# Residue replacements in a nanobody against a DUF167 protein

A phenylalanine at the very end of the target chain marked the site, which also took in a second phenylalanine on a helix and the lysine that follows it. The target was a DUF167 domain-containing protein from a Candidatus Helarchaeota archaeon, and the binder was a nanobody. All structures, and every rise or fall in affinity, were computed rather than measured.

Target sequence: MTVIVKPRSKQVFITQVDPTTYEIAIKSKPEKGKANKEIIEELAKFFKTKKSQITILKGHKSRQKIIQIEDF

Starting nanobody: QVQLVESGGGLVRPGGSLRLSCAASGSTFNPLLMGWYRQAPGKQRELVARILGDGRAGYADSVKGRFTISRDNAKNAVYLQMNSLKPEDTAVYYCNAVTGRVSGGDYWGQGTQVTVSS

The two are predicted to dock like this:
């Protein structure tokens, strides 16, 4: 899936913008690793899966990320 | 407000089939994730199957190859086709939907009983 990140949000939410693309608002600043950690935590919460099943494949330093959510 | 209503439960013999349905009533509703959970007496509620908006589905190991989840986004409905039913599948089955809004959280149905018995 493609995830477009909006950092420094007052609220955390996720919107599906097309079948394979999501926009996620997070509270973290775009600091090294903090935003990526919050993204993984919130994706796990919203998609009801484990953090270990969520992998940022590309775009670790970009607002546009390629993320894999493994089966189940 | 959104309400999830399950149907299709009942009593069936081992090896039989049932199809569960869950529909959202109310206004427009576009969940990130829909799914089925089940709870047997004395056990914790467990995930059975889940389906994303793009149709990707995931299953508990205990039901893989026997159960199929599907989703109709136009109707905001989710279905569970249960084949080759076993006595250990006996449980209350709950529909679940996740919106992606902090204040919205999850929606849960009231549950439908599935009993697999000779």
């Amino acid at each position: 899936m493609t995830v477009i990140v909006k950092p420094r949000s007052k609220q955390v939410f996720i919107t599906q913008v097309d079948p394979t693309t999501y926009e996620i608002a997070i509270k973290s600043k775009p600091e090294k690793g903090k935003a990526n950690k919050e993204i993984i935590e919130e994706l796990a919460k919203f998609f009801k899966t484990k953090k270990s099943q969520i992998t940022i494949l590309k775009g670790h330093k970009s607002r546009q990320k390629i993320i894999q959510i493994e089966d189940f | 407000q959104v309400q999830l209503v399950e149907s299709g439960g009942g009593l069936v013999r081992p090896g039989g089939s049932l199809r569960l349905s869950c529909a959202a009533s109310g206004s427009t509703f576009n969940p990130l994730l829909m799914g089925w959970y089940r709870q047997a007496p004395g056990k914790q509620r467990e995930l059975v199957a889940r389906i994303l908006g793009d149709g990707r589905a995931g299953y508990a190991d205990s039901v893989k190859g026997r159960f199929t989840i599907s989703r109709d986004n136009a109707k905001n409905a989710v279905y569970l086709q249960m084949n080759s039913l076993k006595p250990e599948d006996t449980a209350v089955y709950y529909c679940n939907a996740v919106t992606g809004r902090v204040s919205g959280g999850d929606y849960w149905g009231q549950g439908t009983q599935v009993t697999v018995s000779s």

Residues were numbered sequentially along each chain, not by an antibody scheme. Initially, nanobody L32, L33 and L52 gathered around target F47, and R50 rested on target F72. In CDR3, G100 paired its backbone with target I14, and D106 formed a salt bridge with target K48. Each mutant was built on, and compared with, the best nanobody so far, the incumbent.

(1) R50Y/G53S/R101K gave a much lower predicted affinity. In CDR2, R50 had lain against target F72 and G53 had grazed target Q16, while R101 in CDR3 had rested on target F13. The mutant could not be placed reliably, so its contacts offered no explanation. The starting design was kept.

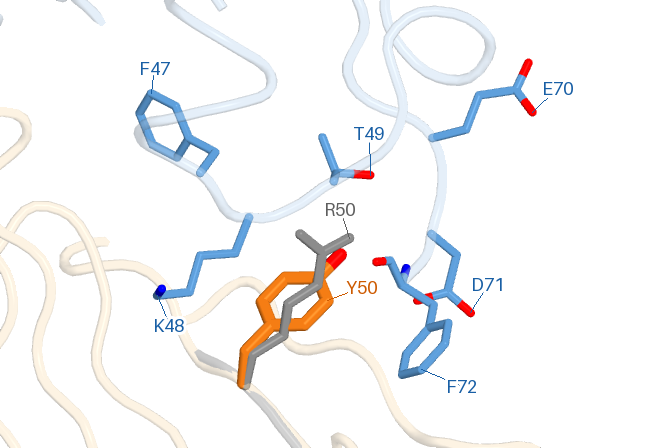
R50Y is laid onto the earlier design's pose near target F47, K48 and F72, with the old side chain gray, the new one orange and target residues blue. The close-ups each come from a single predicted structure, whose polar contacts are dashed; the text goes by what most predictions agree on, which may be fewer bonds.

(2) With R50K/D54E/R101L, predicted affinity was much higher. K50 kept the contact with target F72 and added hydrogen bonds to the backbone of target F47 and K48. The longer E54, also in CDR2, stayed on target P19 and reached a hydrogen bond with target Y22. L101 only brushed target V12 and F13. The new polar contacts plausibly helped, although this mutant did not separate the replacements. It became the incumbent.

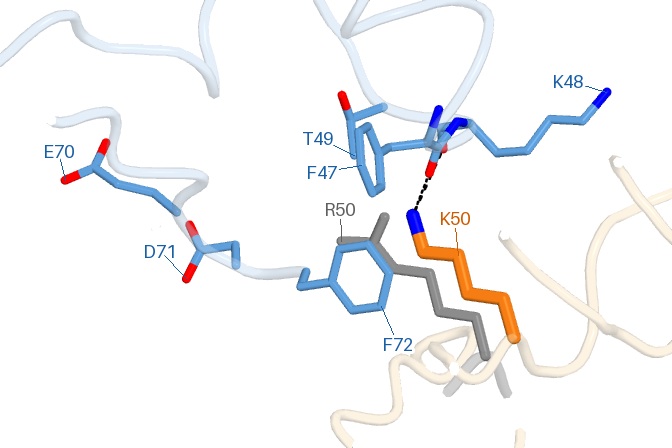
R50K is shown with target F47, K48, D71 and F72.

(3) Predicted affinity fell sharply for the CDR3 mutant N96S/S103D/D106G. N96 had lightly touched target K48, D106 had formed the salt bridge to it, and S103 had contacted target V12 and hydrogen-bonded to target E42. None of the new residues held a lasting contact. Glycine removed a complementary charge, and D103 may have been repelled by target E42. The mutant was dropped.

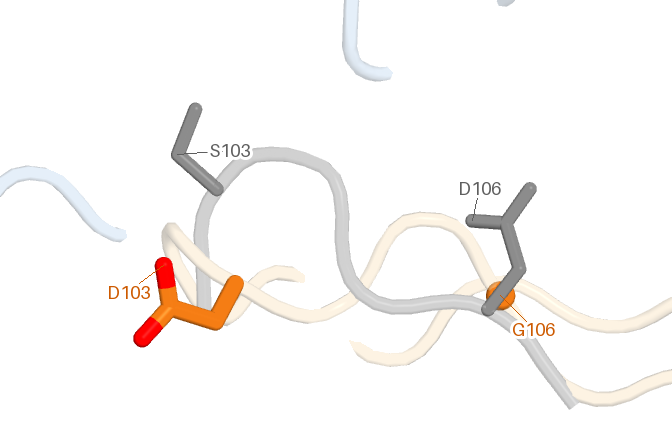
S103D and D106G are shown with the old binder laid onto the new pose.

(4) L52F, in CDR2, lowered predicted affinity and was not kept. Leucine had lain against target F47 and F72, whereas phenylalanine met target F47 and I69. Nanobody R56 shifted from target F72 to D71, and nanobody L47 picked up target F72. The rigid ring appeared to rearrange the packing around the target's C-terminus unfavorably.

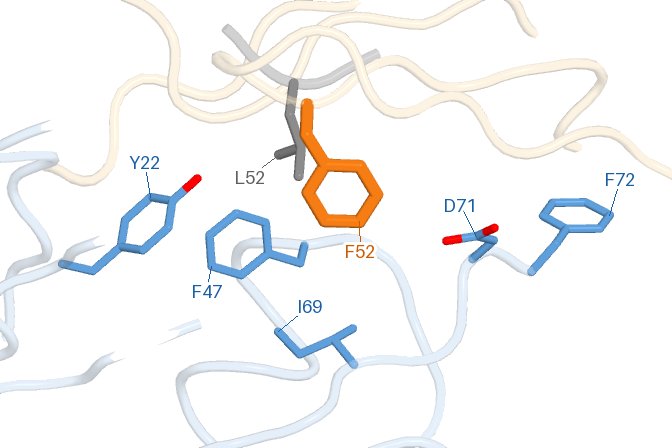
L52F is shown among target Y22, F47, I69, D71 and F72.

(5) For K50R/E54D/A57T, predicted affinity was far lower, and the incumbent stood. The mutant reverted K50 and E54, which had hydrogen-bonded to the target backbone and to target Y22, respectively, and enlarged A57 at the edge of target F72. No dependable binding mode emerged, leaving each replacement's share unknown.

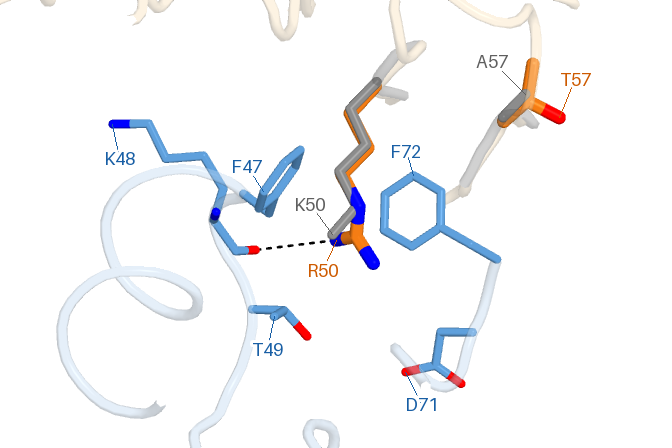
K50R and A57T are shown near target F47, K48, D71 and F72.

(6) L33V/K50R also had a much lower predicted affinity and was discarded. L33 in CDR1 had covered target F47 and K48, the residues whose backbone nanobody K50 engaged. A shorter valine and a bulkier arginine may have disturbed this shared patch, but the modelled complex was too uncertain to tell.

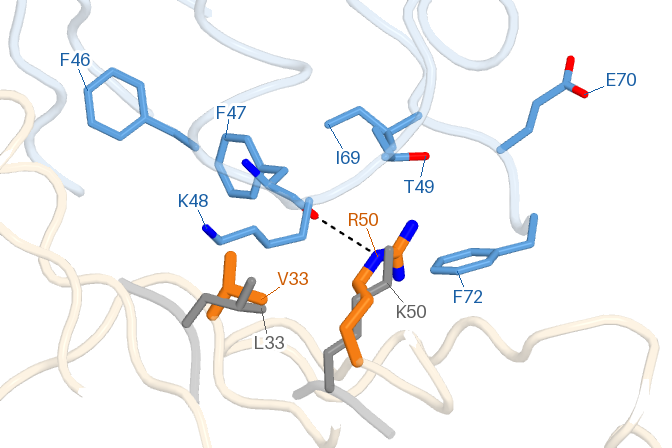
L33V and K50R are shown with target F46, F47, K48 and F72.

(7) A large drop in predicted affinity followed K50R/R56L. R50 reproduced the contacts of lysine. L56, in CDR2, still touched target F72 but lacked the polar group that had hydrogen-bonded to the backbone of target I69, and nanobody L32 left target F46. Either replacement could have been responsible, and neither was retained.

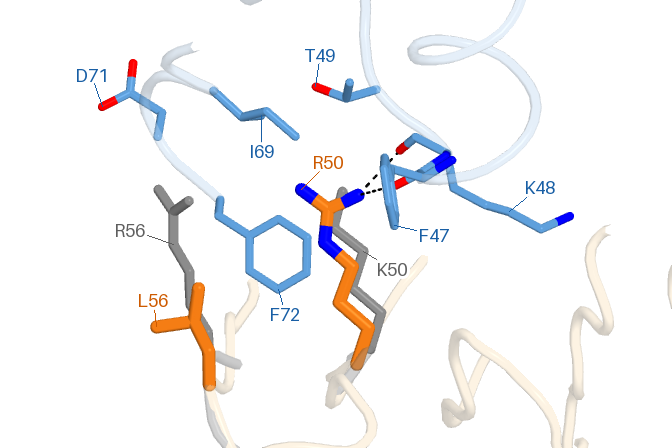
K50R and R56L are shown beside target F47, K48, I69 and F72.

(8) L52F/R56L/D106E left predicted affinity far below that of the incumbent. It altered the packing on target F47 and F72, the hydrogen-bond donor to target I69, and the length of the acid facing target K48. Without a reliable placement, the loss could not be traced to particular contacts.

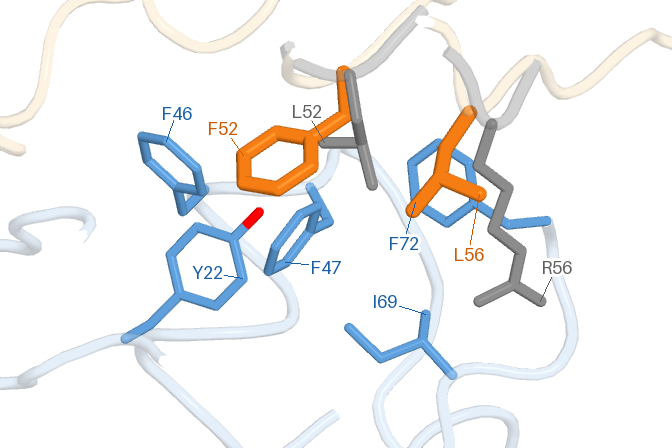
L52F and R56L are shown with target Y22, F47, I69 and F72.

(9) N30R, in CDR1, raised predicted affinity and was carried forward. Asparagine had made no persistent contact, and the longer arginine just reached target Q16. So light a touch did not clearly explain the gain.

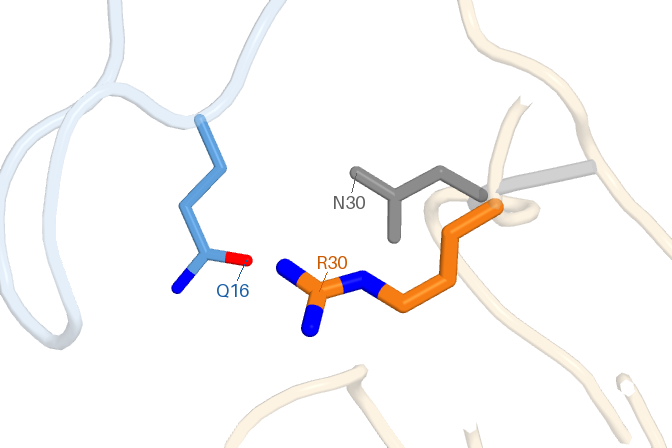
N30R is shown with target Q16.

(10) K50R alone made predicted affinity much lower than in the new incumbent. Arginine still hydrogen-bonded to the backbone of target F47 and K48 and rested on target F72. However, nanobody E54 lost hydrogen bonds to target Q16 and Y22, and L32 moved from target F46 to I14. The broad guanidinium group may have met the same backbone only by displacing neighboring contacts. This mutant isolated the preference for lysine, which was retained.

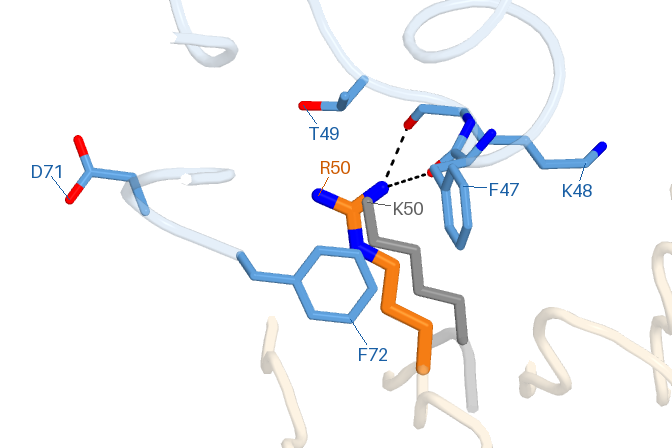
K50R is shown against target F47, K48, T49, D71 and F72.

(11) Predicted affinity was lower with D106Q. The salt bridge to target K48 became a hydrogen bond from a neutral amide, and nanobody S103 lost target V12 and E42, with V102 taking up the former. A negative charge seemed to suit the target lysine better than polarity alone, and aspartate stayed.

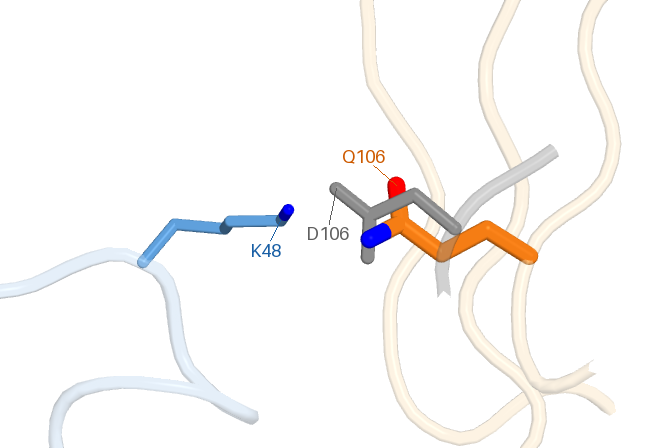
D106Q is shown with target K48.

(12) L52I/R56K lowered predicted affinity and was set aside. Both new residues kept their predecessors' contacts, I52 with target F47 and F72, and K56 with target I69 and F72. The losses lay nearby, in the hydrogen bonds from K50 to target F47 and from E54 to target Q16 and Y22. This suggested that CDR2 was sensitive to side-chain shape even when chemistry was conserved.

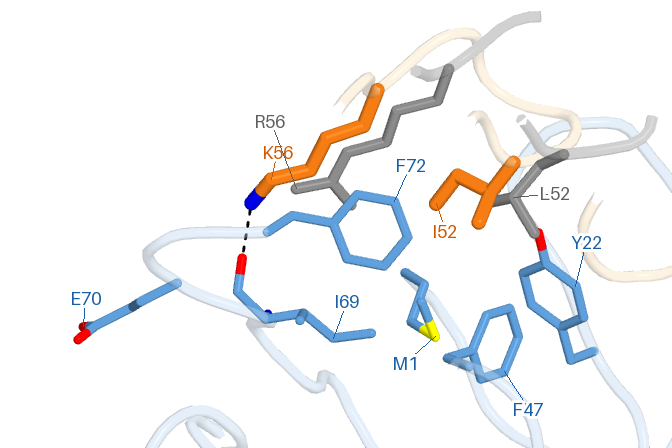
L52I and R56K are shown among target M1, Y22, F47, I69 and F72.

(13) G53L/S103K came out lower in predicted affinity, leaving the incumbent unchanged. L53 settled against target Q16, which glycine had only skimmed, but K103 gave up serine's contacts with target V12 and E42. Despite its complementary charge, lysine formed no steady salt bridge with that glutamate, perhaps because it was too long. The effects of the replacements were not separated.

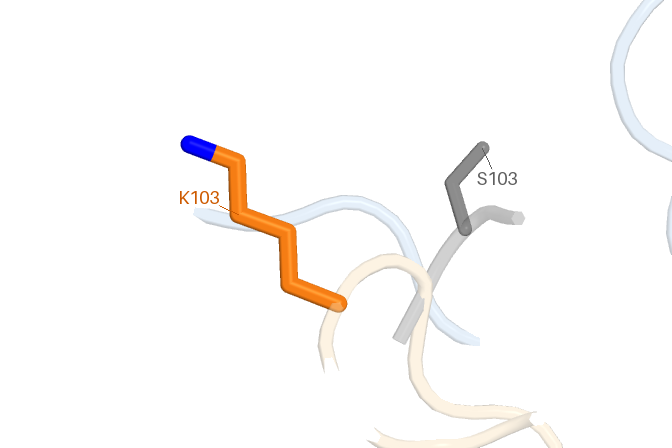
S103K is shown with the old binder laid onto the new pose.

(14) L52F, now in the presence of R30, gave a much lower predicted affinity and was again rejected. As before, position 52 traded target F72 for I69, and nanobody R56 moved from target F72 to D71. E54 also lost its hydrogen bond to target Q16. The repeated pattern supported a poor fit for the aromatic ring.

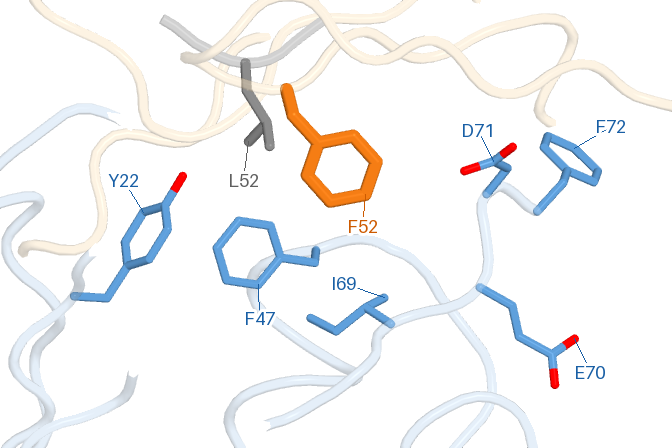
L52F is shown with target Y22, F47, I69, D71 and F72.

(15) Predicted affinity was much higher for L32V/L52R, which became the incumbent. In CDR1, L32 had contacted target Y22 and F46, whereas the smaller V32 sat against target I14, Y22 and F47. R52 kept target F47 and F72 and extended to target M1, suggesting that a flexible chain could lie where a ring had fitted poorly. Nanobody K50 gained a salt bridge with target D71, and E54 added packing on target Y22. Hydrogen bonds from E54 to target Q16 and from R56 to target I69 were lost. Neither replacement was tested alone, so the credit belonged to the pair.

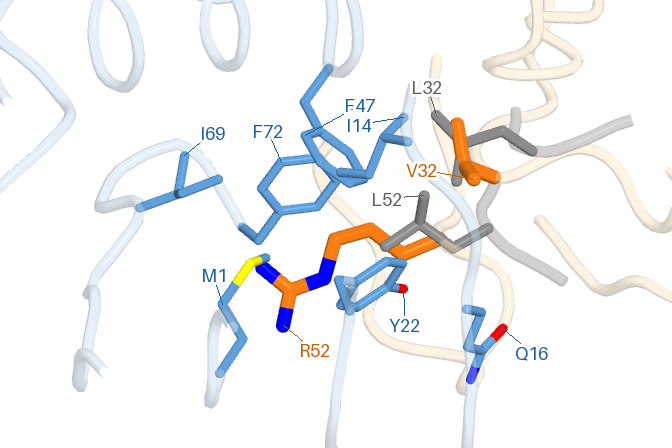
L32V and L52R are shown with target M1, I14, Y22, F47 and F72.

(16) N96H/S103T reduced predicted affinity and was not adopted. H96 lay against target K48, which asparagine had scarcely reached, while nanobody V98 and D106 lost their packing on that lysine, possibly through crowding. T103 preserved the hydrogen bond to target E42 but not the contact with target V12. Either change may have contributed.

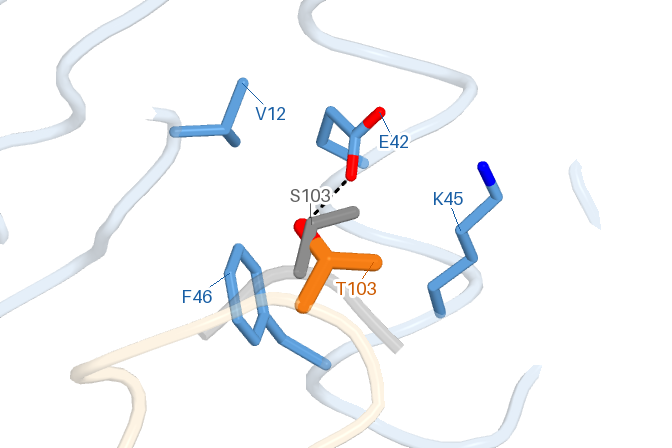
S103T is shown near target V12, E42, K45 and F46.

The best design overall was mutant 15, which carried N30R/L32V/R50K/L52R/D54E/R101L. Its predicted affinity was much higher than that of the starting nanobody, and its interface was modelled with confidence.

Final nanobody: QVQLVESGGGLVRPGGSLRLSCAASGSTFRPVLMGWYRQAPGKQRELVAKIRGEGRAGYADSVKGRFTISRDNAKNAVYLQMNSLKPEDTAVYYCNAVTGLVSGGDYWGQGTQVTVSS

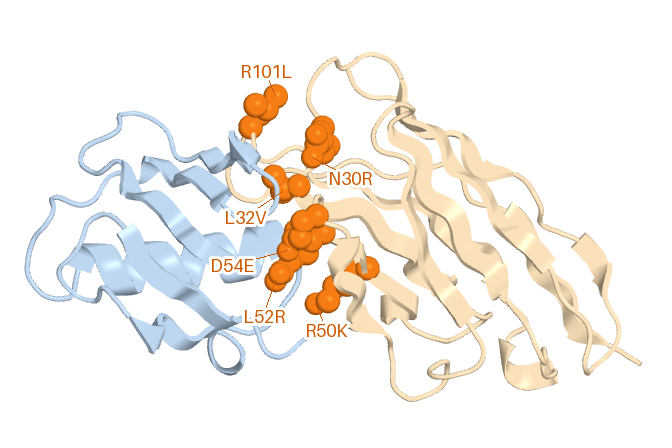
The final complex is shown with the target pale blue, the binder pale orange and the side chains that differ from the start as orange spheres.

The predictions favored a binder that covered target F47 and F72 and supplied well-fitted polar partners around them. The clearest preference was lysine at nanobody position 50, engaging the backbone of target F47 and K48 and the charge of target D71. Aliphatic residues at 32 and 33 covered target F47, with V32 favored jointly with a long, flexible R52. Glutamate at 54 reached target Y22, and arginine at 30 helped for unclear reasons. In CDR3, the favored arrangement kept the G100 backbone on target I14, a small serine at 103 beside target V12 and E42, and aspartate at 106 opposite target K48. The predictions argued against arginine at 50, phenylalanine at 52 and a neutral residue at 106, and, less certainly because they were tested only in combinations, against replacing R56 or S103.